# Minibinder mutations against a Streptomyces ParB/Sulfiredoxin domain-containing protein

The target is a ParB/Sulfiredoxin domain-containing protein from Streptomyces.

Target sequence: MKEMNGIHNPLSLDIIDAKGYLTGQETWDDDHVASIADSMRRHGWQGPPLVVLPEWAISYSGTHRLLAAAATGLESVPAVRLEDLFEACGLDLEAIVAAEDLMVTMHRPEILAHLPEGIRAAYTLDDIV

Starting minibinder sequence: MSEEKEEEKKKSKEEVKEKFKDLRNVKWEMVDAYISGDGKEMEKKKKEFDKVLKELLKILEEQAKQGDRSAILAYAFIKYLMSNQ

Backbone model:
């Protein structure tokens, strides 16, 4: 197990193939993707890991970042399993799914507040701007 | 669970995996058509994507009703995709 206080992901951060995953949005903003891709060419991946269900190769977040990663040839991108993230953050995944709030929760700005401190410290959304 | 139910569950999971593979392949074909400016091909692939998506939703709904946790999670994902079309 990775250290809980270190910059390394204590949630067993997965490295996934960007082109191998399907996201929750079919449409995208080309200018936004291009902006993220420019940042990725200079800095690599920035922002929180993708929230994924590897069994089906789906990502509940990060459509623009995943498209930008594919466009820049960044083959390996960081991810955490949906169930592991919710468990680590003390969120009741079953209750959220039953209330049909899963995708809304994944798109709320405060989702970063539920990430363990070590993951949040390694990734900051402000660097994307 | 009986041996027959276990075998049916395994077949159903394999069907879901194949449908997700189809969905991903069609999505990337749509992206390729969009990049190349082929509007007719893009519309054709969008219709294929929607068809596979609806088929997958039906399979996942059945598995989710049976309490399969990963199907419940995937079903929520697919429903969201369909609601934003």
């Amino acid at each position: 197990m990775k250290e809980m206080n270190g910059i390394h992901n204590p949630l067993s951060l997965d490295i996934i193939d960007a082109k191998g995953y399907l996201t929750g949005q079919e449409t995208w903003d080309d200018d936004h993707v291009a902006s993220i891709a420019d940042s990725m060419r200079r800095h690599g991946w920035q922002g929180p890991p993708l929230v994924v269900l590897p069994e089906w190769a789906i990502s509940y977040s990060g459509t623009h970042r995943l498209l930008a990663a594919a466009a820049t040839g960044l083959e390996s991108v960081p991810a955490v399993r949906l169930e592991d993230l919710f468990e680590a953050c003390g969120l009741d995944l079953e209750a959220i799914v039953a209330a049909e709030d899963l995708m809304v929760t994944m798109h709320r700005p405060e989702i970063l507040a539920h990430l363990p401190e070590g993951i949040r410290a390694a990734y900051t959304l402000d660097d994307i701007v | 669970m009986s041996e027959e139910k276990e075998e049916e569950k395994k077949k159903s999971k394999e069907e879901v995996k194949e449908k997700f593979k189809d969905l991903r392949n069609v999505k990337w074909e749509m992206v390729d058509a969009y990049i190349s400016g082929d509007g007719k091909e893009m519309e054709k692939k969008k219709k294929e994507f929607d068809k596979v998506l609806k088929e997958l939703l039906k399979i996942l709904e059945e598995q989710a009703k049976q309490g399969d946790r990963s199907a419940i999670l995937a079903y929520a994902f697919i429903k969201y995709l369909m609601s934003n079309q």

All structures and binding effects described here are computed, and none has been checked by experiment.

## The target's E26 loop and W56 surface

Design 1 introduces Q85R and is predicted to bind about as well as the starting minibinder. At the binder's C-terminus, a hydrogen bond to target E26 becomes a salt bridge. Elsewhere, binder K27 loses its hydrogen bond to target T23 and binder R69 its salt bridge to target E94, possibly offsetting any gain. The starting sequence remains the template, the best design so far, on which each mutation is made.

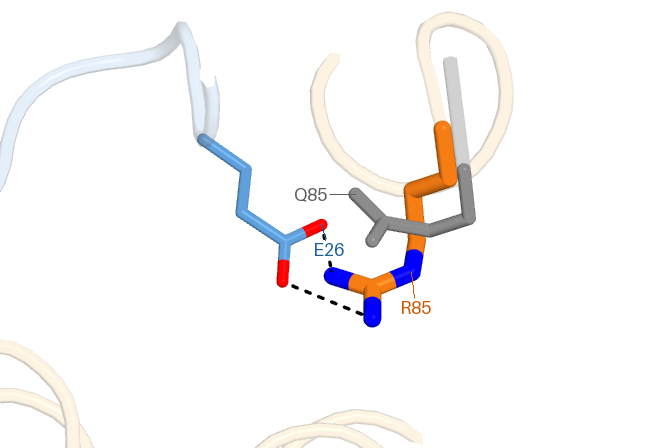
Q85R beside target E26, with the old side chain gray, the new one orange and target residues blue. Only one of the repeated predictions is pictured each time, with dashes for its possible hydrogen bonds; only those that persist from model to model count as bonds in the text.

With Q85M, design 2 leaves the modelled interface no better or worse. Methionine gives up the glutamine's hydrogen bond and hardly reaches target E26, suggesting that this terminal contact contributes little.

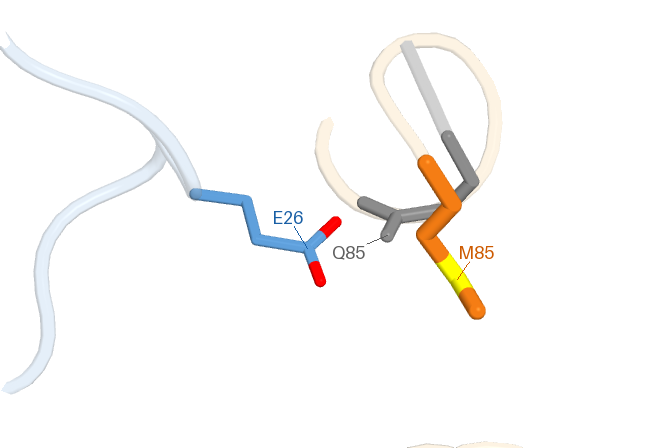
Q85M near target E26.

A74K, in design 3, is predicted to diminish binding sharply. The template's alanine in helix 3 lies against target W56, whereas the lysine variant cannot be placed reliably on the target. A long, charged side chain probably does not fit here.

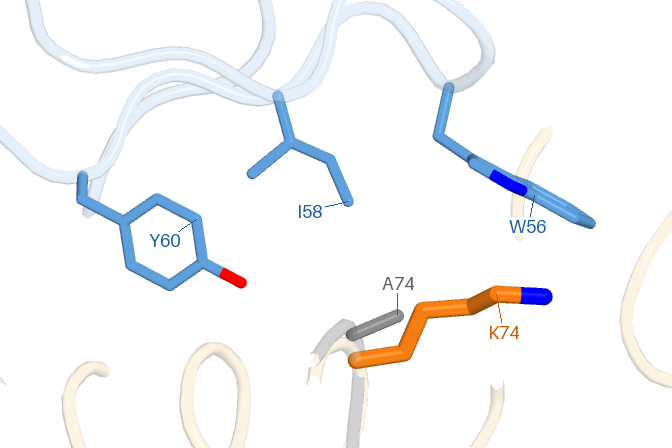
A74K with target W56, I58 and Y60.

Design 4 carries Q85H, and predicted binding holds steady. Histidine reproduces both the packing and the hydrogen bond that glutamine makes with target E26. All three replacements at this position are tolerated, but none is kept.

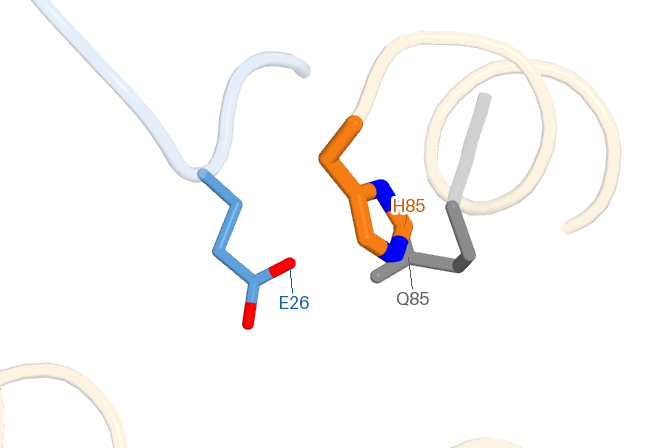
Q85H beside target E26.

The K46F mutation of design 5 also has little net effect on the modelled interface. In binder helix 2, a salt bridge to target E26 gives way to aromatic packing on the same residue. The charge pair appears dispensable, and the template is unchanged.

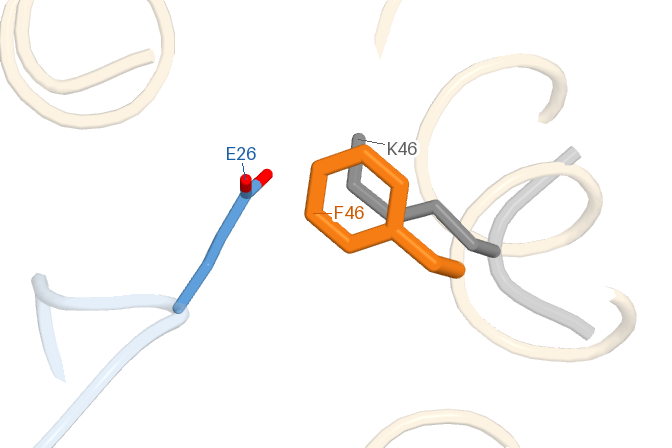
K46F beside target E26.

## Binder helix 3 and neighbouring contacts

In design 6, L73G makes the modelled interface deteriorate severely. The leucine nestles among target L53, L82, E83 and L93, with a backbone hydrogen bond to target Y60. The glycine variant yields no dependable binding arrangement. Removing the side chain probably empties a largely hydrophobic site, and glycine may also loosen the helix.

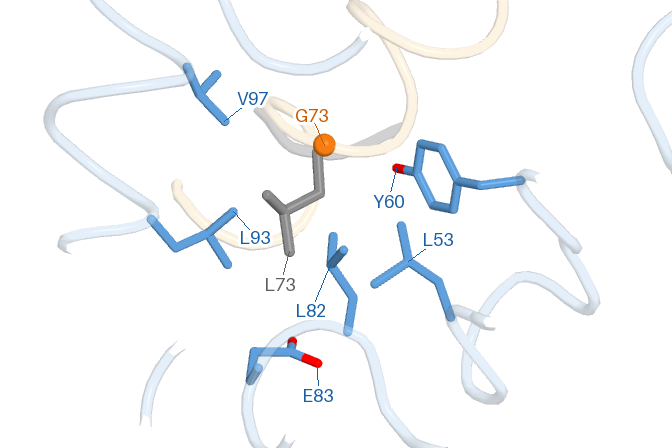
L73G with target L53, Y60, L82, E83, L93 and V97.

Design 7 introduces A74R, which is predicted to diminish binding. Arginine still lies against target W56, but binder S70 loses its packing and backbone hydrogen bond to that tryptophan, and binder R69 loses its salt bridge to target E83. Together with A74K, this suggests that long, basic residues crowd a spot where alanine allows close approach.

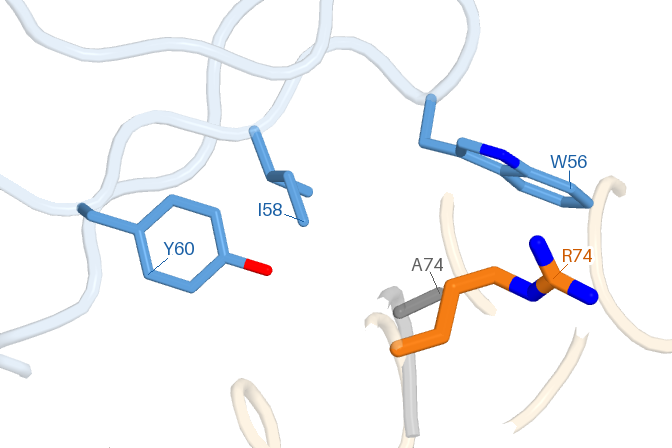
A74R with target W56, I58 and Y60.

With A76P, the modelled interface improves in design 8. Alanine only grazes target L102, while the proline ring rests against it. Proline often disrupts helices, but here the added nonpolar contact appears to outweigh any such cost. This design becomes the template.

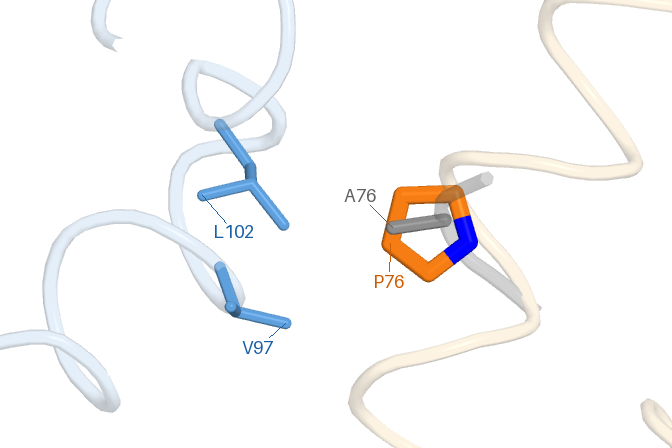
A76P with target V97 and L102.

Design 9 adds K17R without appreciably changing predicted binding. Both side chains lie against target W56 from binder helix 1, as suits long, basic residues beside an aromatic ring. Lysine is retained.

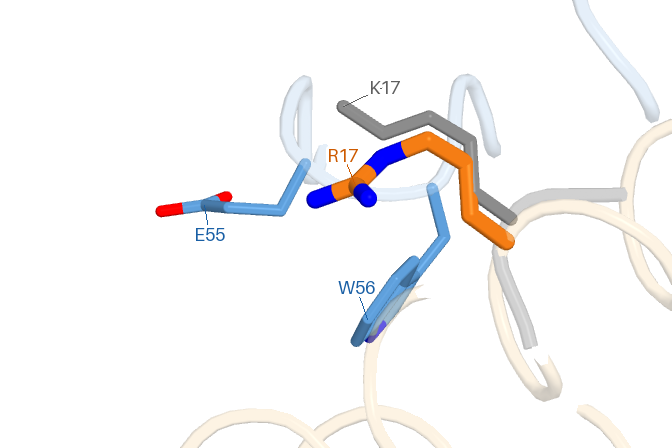
K17R with target E55 and W56.

For R69Y, design 10, the modelled interface is about as good as the template's. Salt bridges from the start of helix 3 to target E83 and E94 give way to tyrosine packing on E83, and binder P76 loses contact with target L102. The ring may partly compensate, but the mutation is not kept.

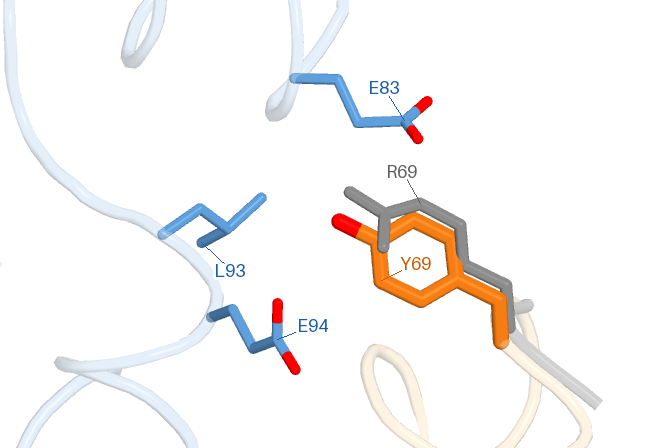
R69Y with target E83, L93 and E94.

Design 11 carries R69L and is predicted to diminish binding. Leucine forfeits both salt bridges and only packs against target E94. Since tyrosine is tolerated, lost charge cannot be the whole explanation. A shorter, wholly nonpolar side chain may suit this acidic patch poorly.

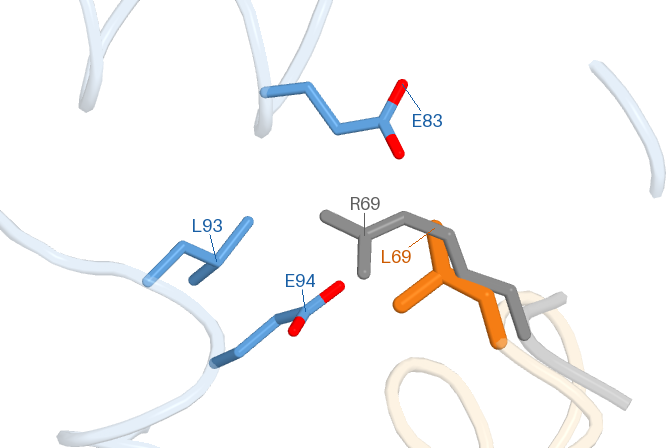
R69L with target E83, L93 and E94.

The modelled interface deteriorates with L73R in design 12. Arginine forms salt bridges to target E83 and E94, but the packing on target L53 and L93 and the backbone hydrogen bond to target Y60 disappear. Binder K13 and K17 also stop packing on target W56. The new charge pairs appear to be a poor substitute for filling the hydrophobic site.

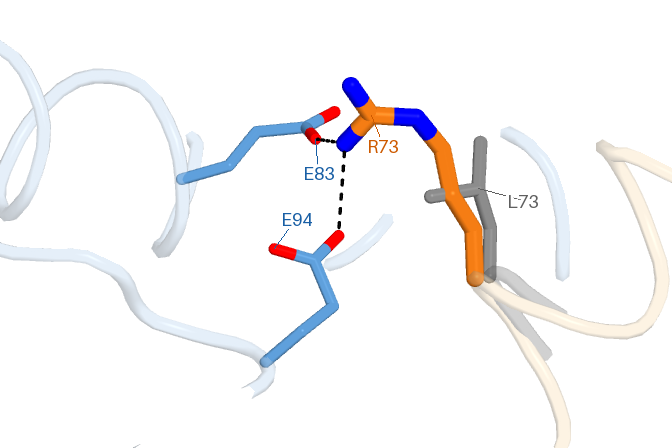
L73R with target E83 and E94, the old binder superimposed on the new pose.

Y80H leaves predicted binding essentially unchanged in design 13. The smaller ring keeps this helix 3 position against target M103 but no longer packs on target G24, a contact that seems expendable. The template keeps tyrosine.

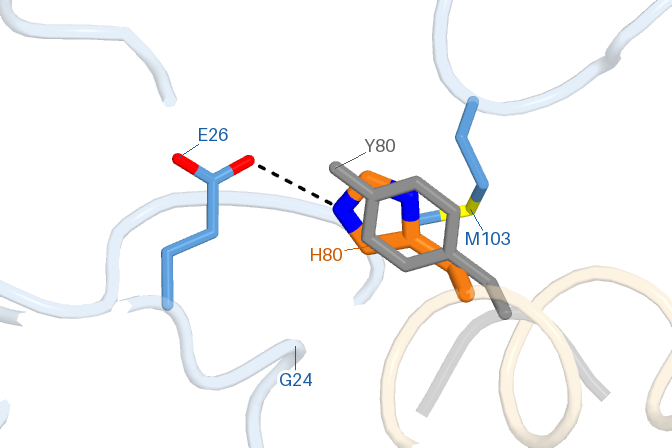
Y80H with target G24, E26 and M103.

## Binder helix 1 near target L22

Design 14 introduces F20Y, and the modelled interface deteriorates. Phenylalanine packs against target W56 and I58. Tyrosine keeps W56, reaches target L22 and hydrogen-bonds to the target backbone at W56 and A57, but loses I58. Accommodating the hydroxyl may cost more in nonpolar packing and shed water than the new bonds return.

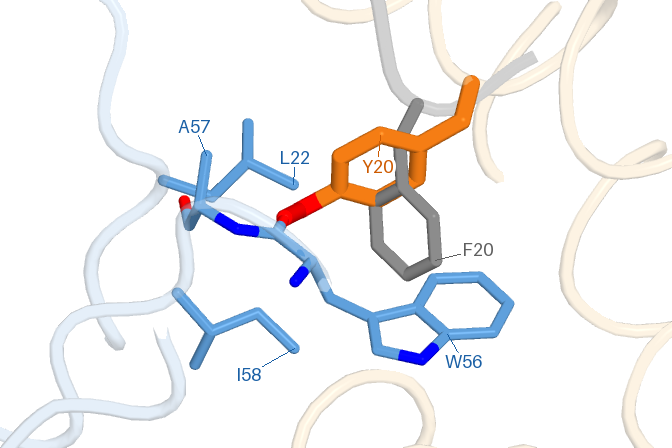
F20Y with target L22, W56, A57 and I58.

K27Q, in design 15, is predicted to boost binding. The template's lysine packs only on target L22. Glutamine preserves that contact, adds packing on target T23 and hydrogen-bonds to its backbone. The shorter, neutral amide seems to fit this loop better. Binder F20, I35 and M42 also gain contacts with target L22, A71 and W28, respectively. The template now carries A76P+K27Q.

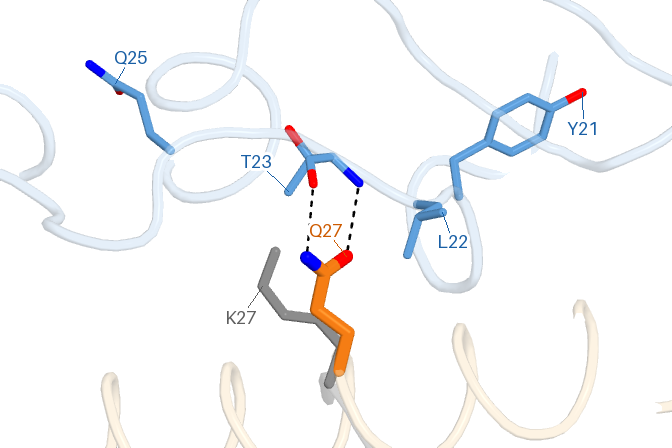
K27Q with target Y21, L22, T23 and Q25.

## The ends of binder helix 3

Design 16 adds N84Q, and the modelled interface improves. Near the end of the helix, asparagine scarcely contacts target E26. Glutamine packs against target Q25 and E26 and hydrogen-bonds to both, using the backbone of Q25. One extra methylene apparently brings the same amide chemistry within reach of the loop. This mutation joins the template.

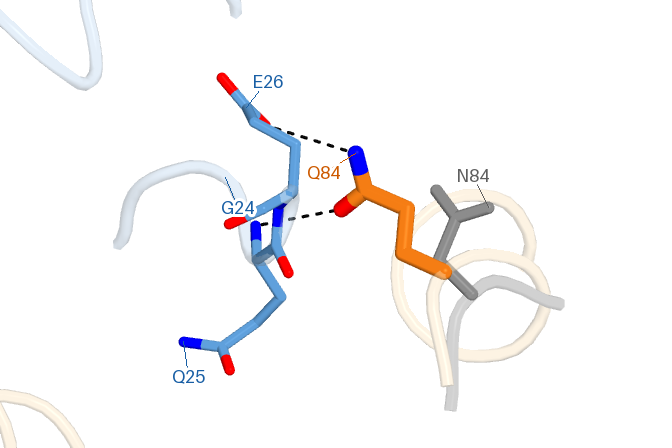
N84Q with target G24, Q25 and E26.

In design 17, R69L is made on this newer template and is again predicted to diminish binding. Arginine's packing and salt bridge with target E94 are replaced by a glancing contact with target E83, and binder Q84 loses its contacts with target Q25. Leucine thus seems mismatched to the acidic patch in both backgrounds, and arginine stays.

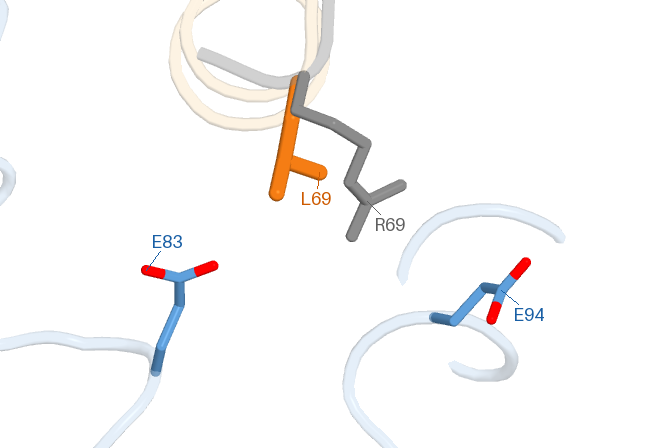
R69L with target E83 and E94.

## What the target wants from a binder

The best design overall is design 16, A76P+K27Q+N84Q. Its interface is modelled with confidence, and it is predicted to bind far better than the starting minibinder.

Final sequence: MSEEKEEEKKKSKEEVKEKFKDLRNVQWEMVDAYISGDGKEMEKKKKEFDKVLKELLKILEEQAKQGDRSAILAYPFIKYLMSQQ

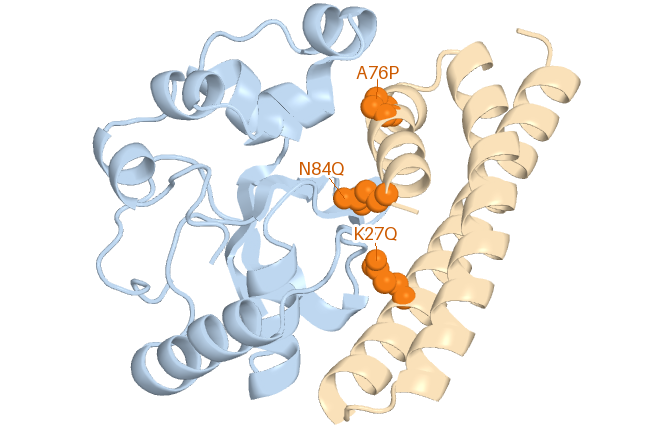
The final complex, with the target pale blue, the binder pale orange and side chains that differ from the start shown as orange spheres.

The predictions favor a close-fitting, nonpolar centre. Binder position 73 suits leucine against target L53 and L93, position 74 a small residue such as alanine against target W56, and position 20 phenylalanine against target L22, W56 and I58. Proline at binder position 76 extends this packing to target L102. Binder W28 and F77 also make broad contacts, although neither is mutated here.

Along the target's L22–E26 loop, the models prefer neutral amides that reach the backbone: glutamine at binder position 27 for target T23, and at position 84 for target Q25 and E26. Binder position 69, facing the acidic target residues E83 and E94, accepts arginine or tyrosine. Binder positions 17, 46, 80 and 85 tolerate the replacements tried, with no predicted gain.

The predictions argue against glycine or arginine at binder position 73, long basic residues at 74, tyrosine at 20 and leucine at 69. New salt bridges and hydrogen bonds do not help in these models when they displace the central hydrophobic packing.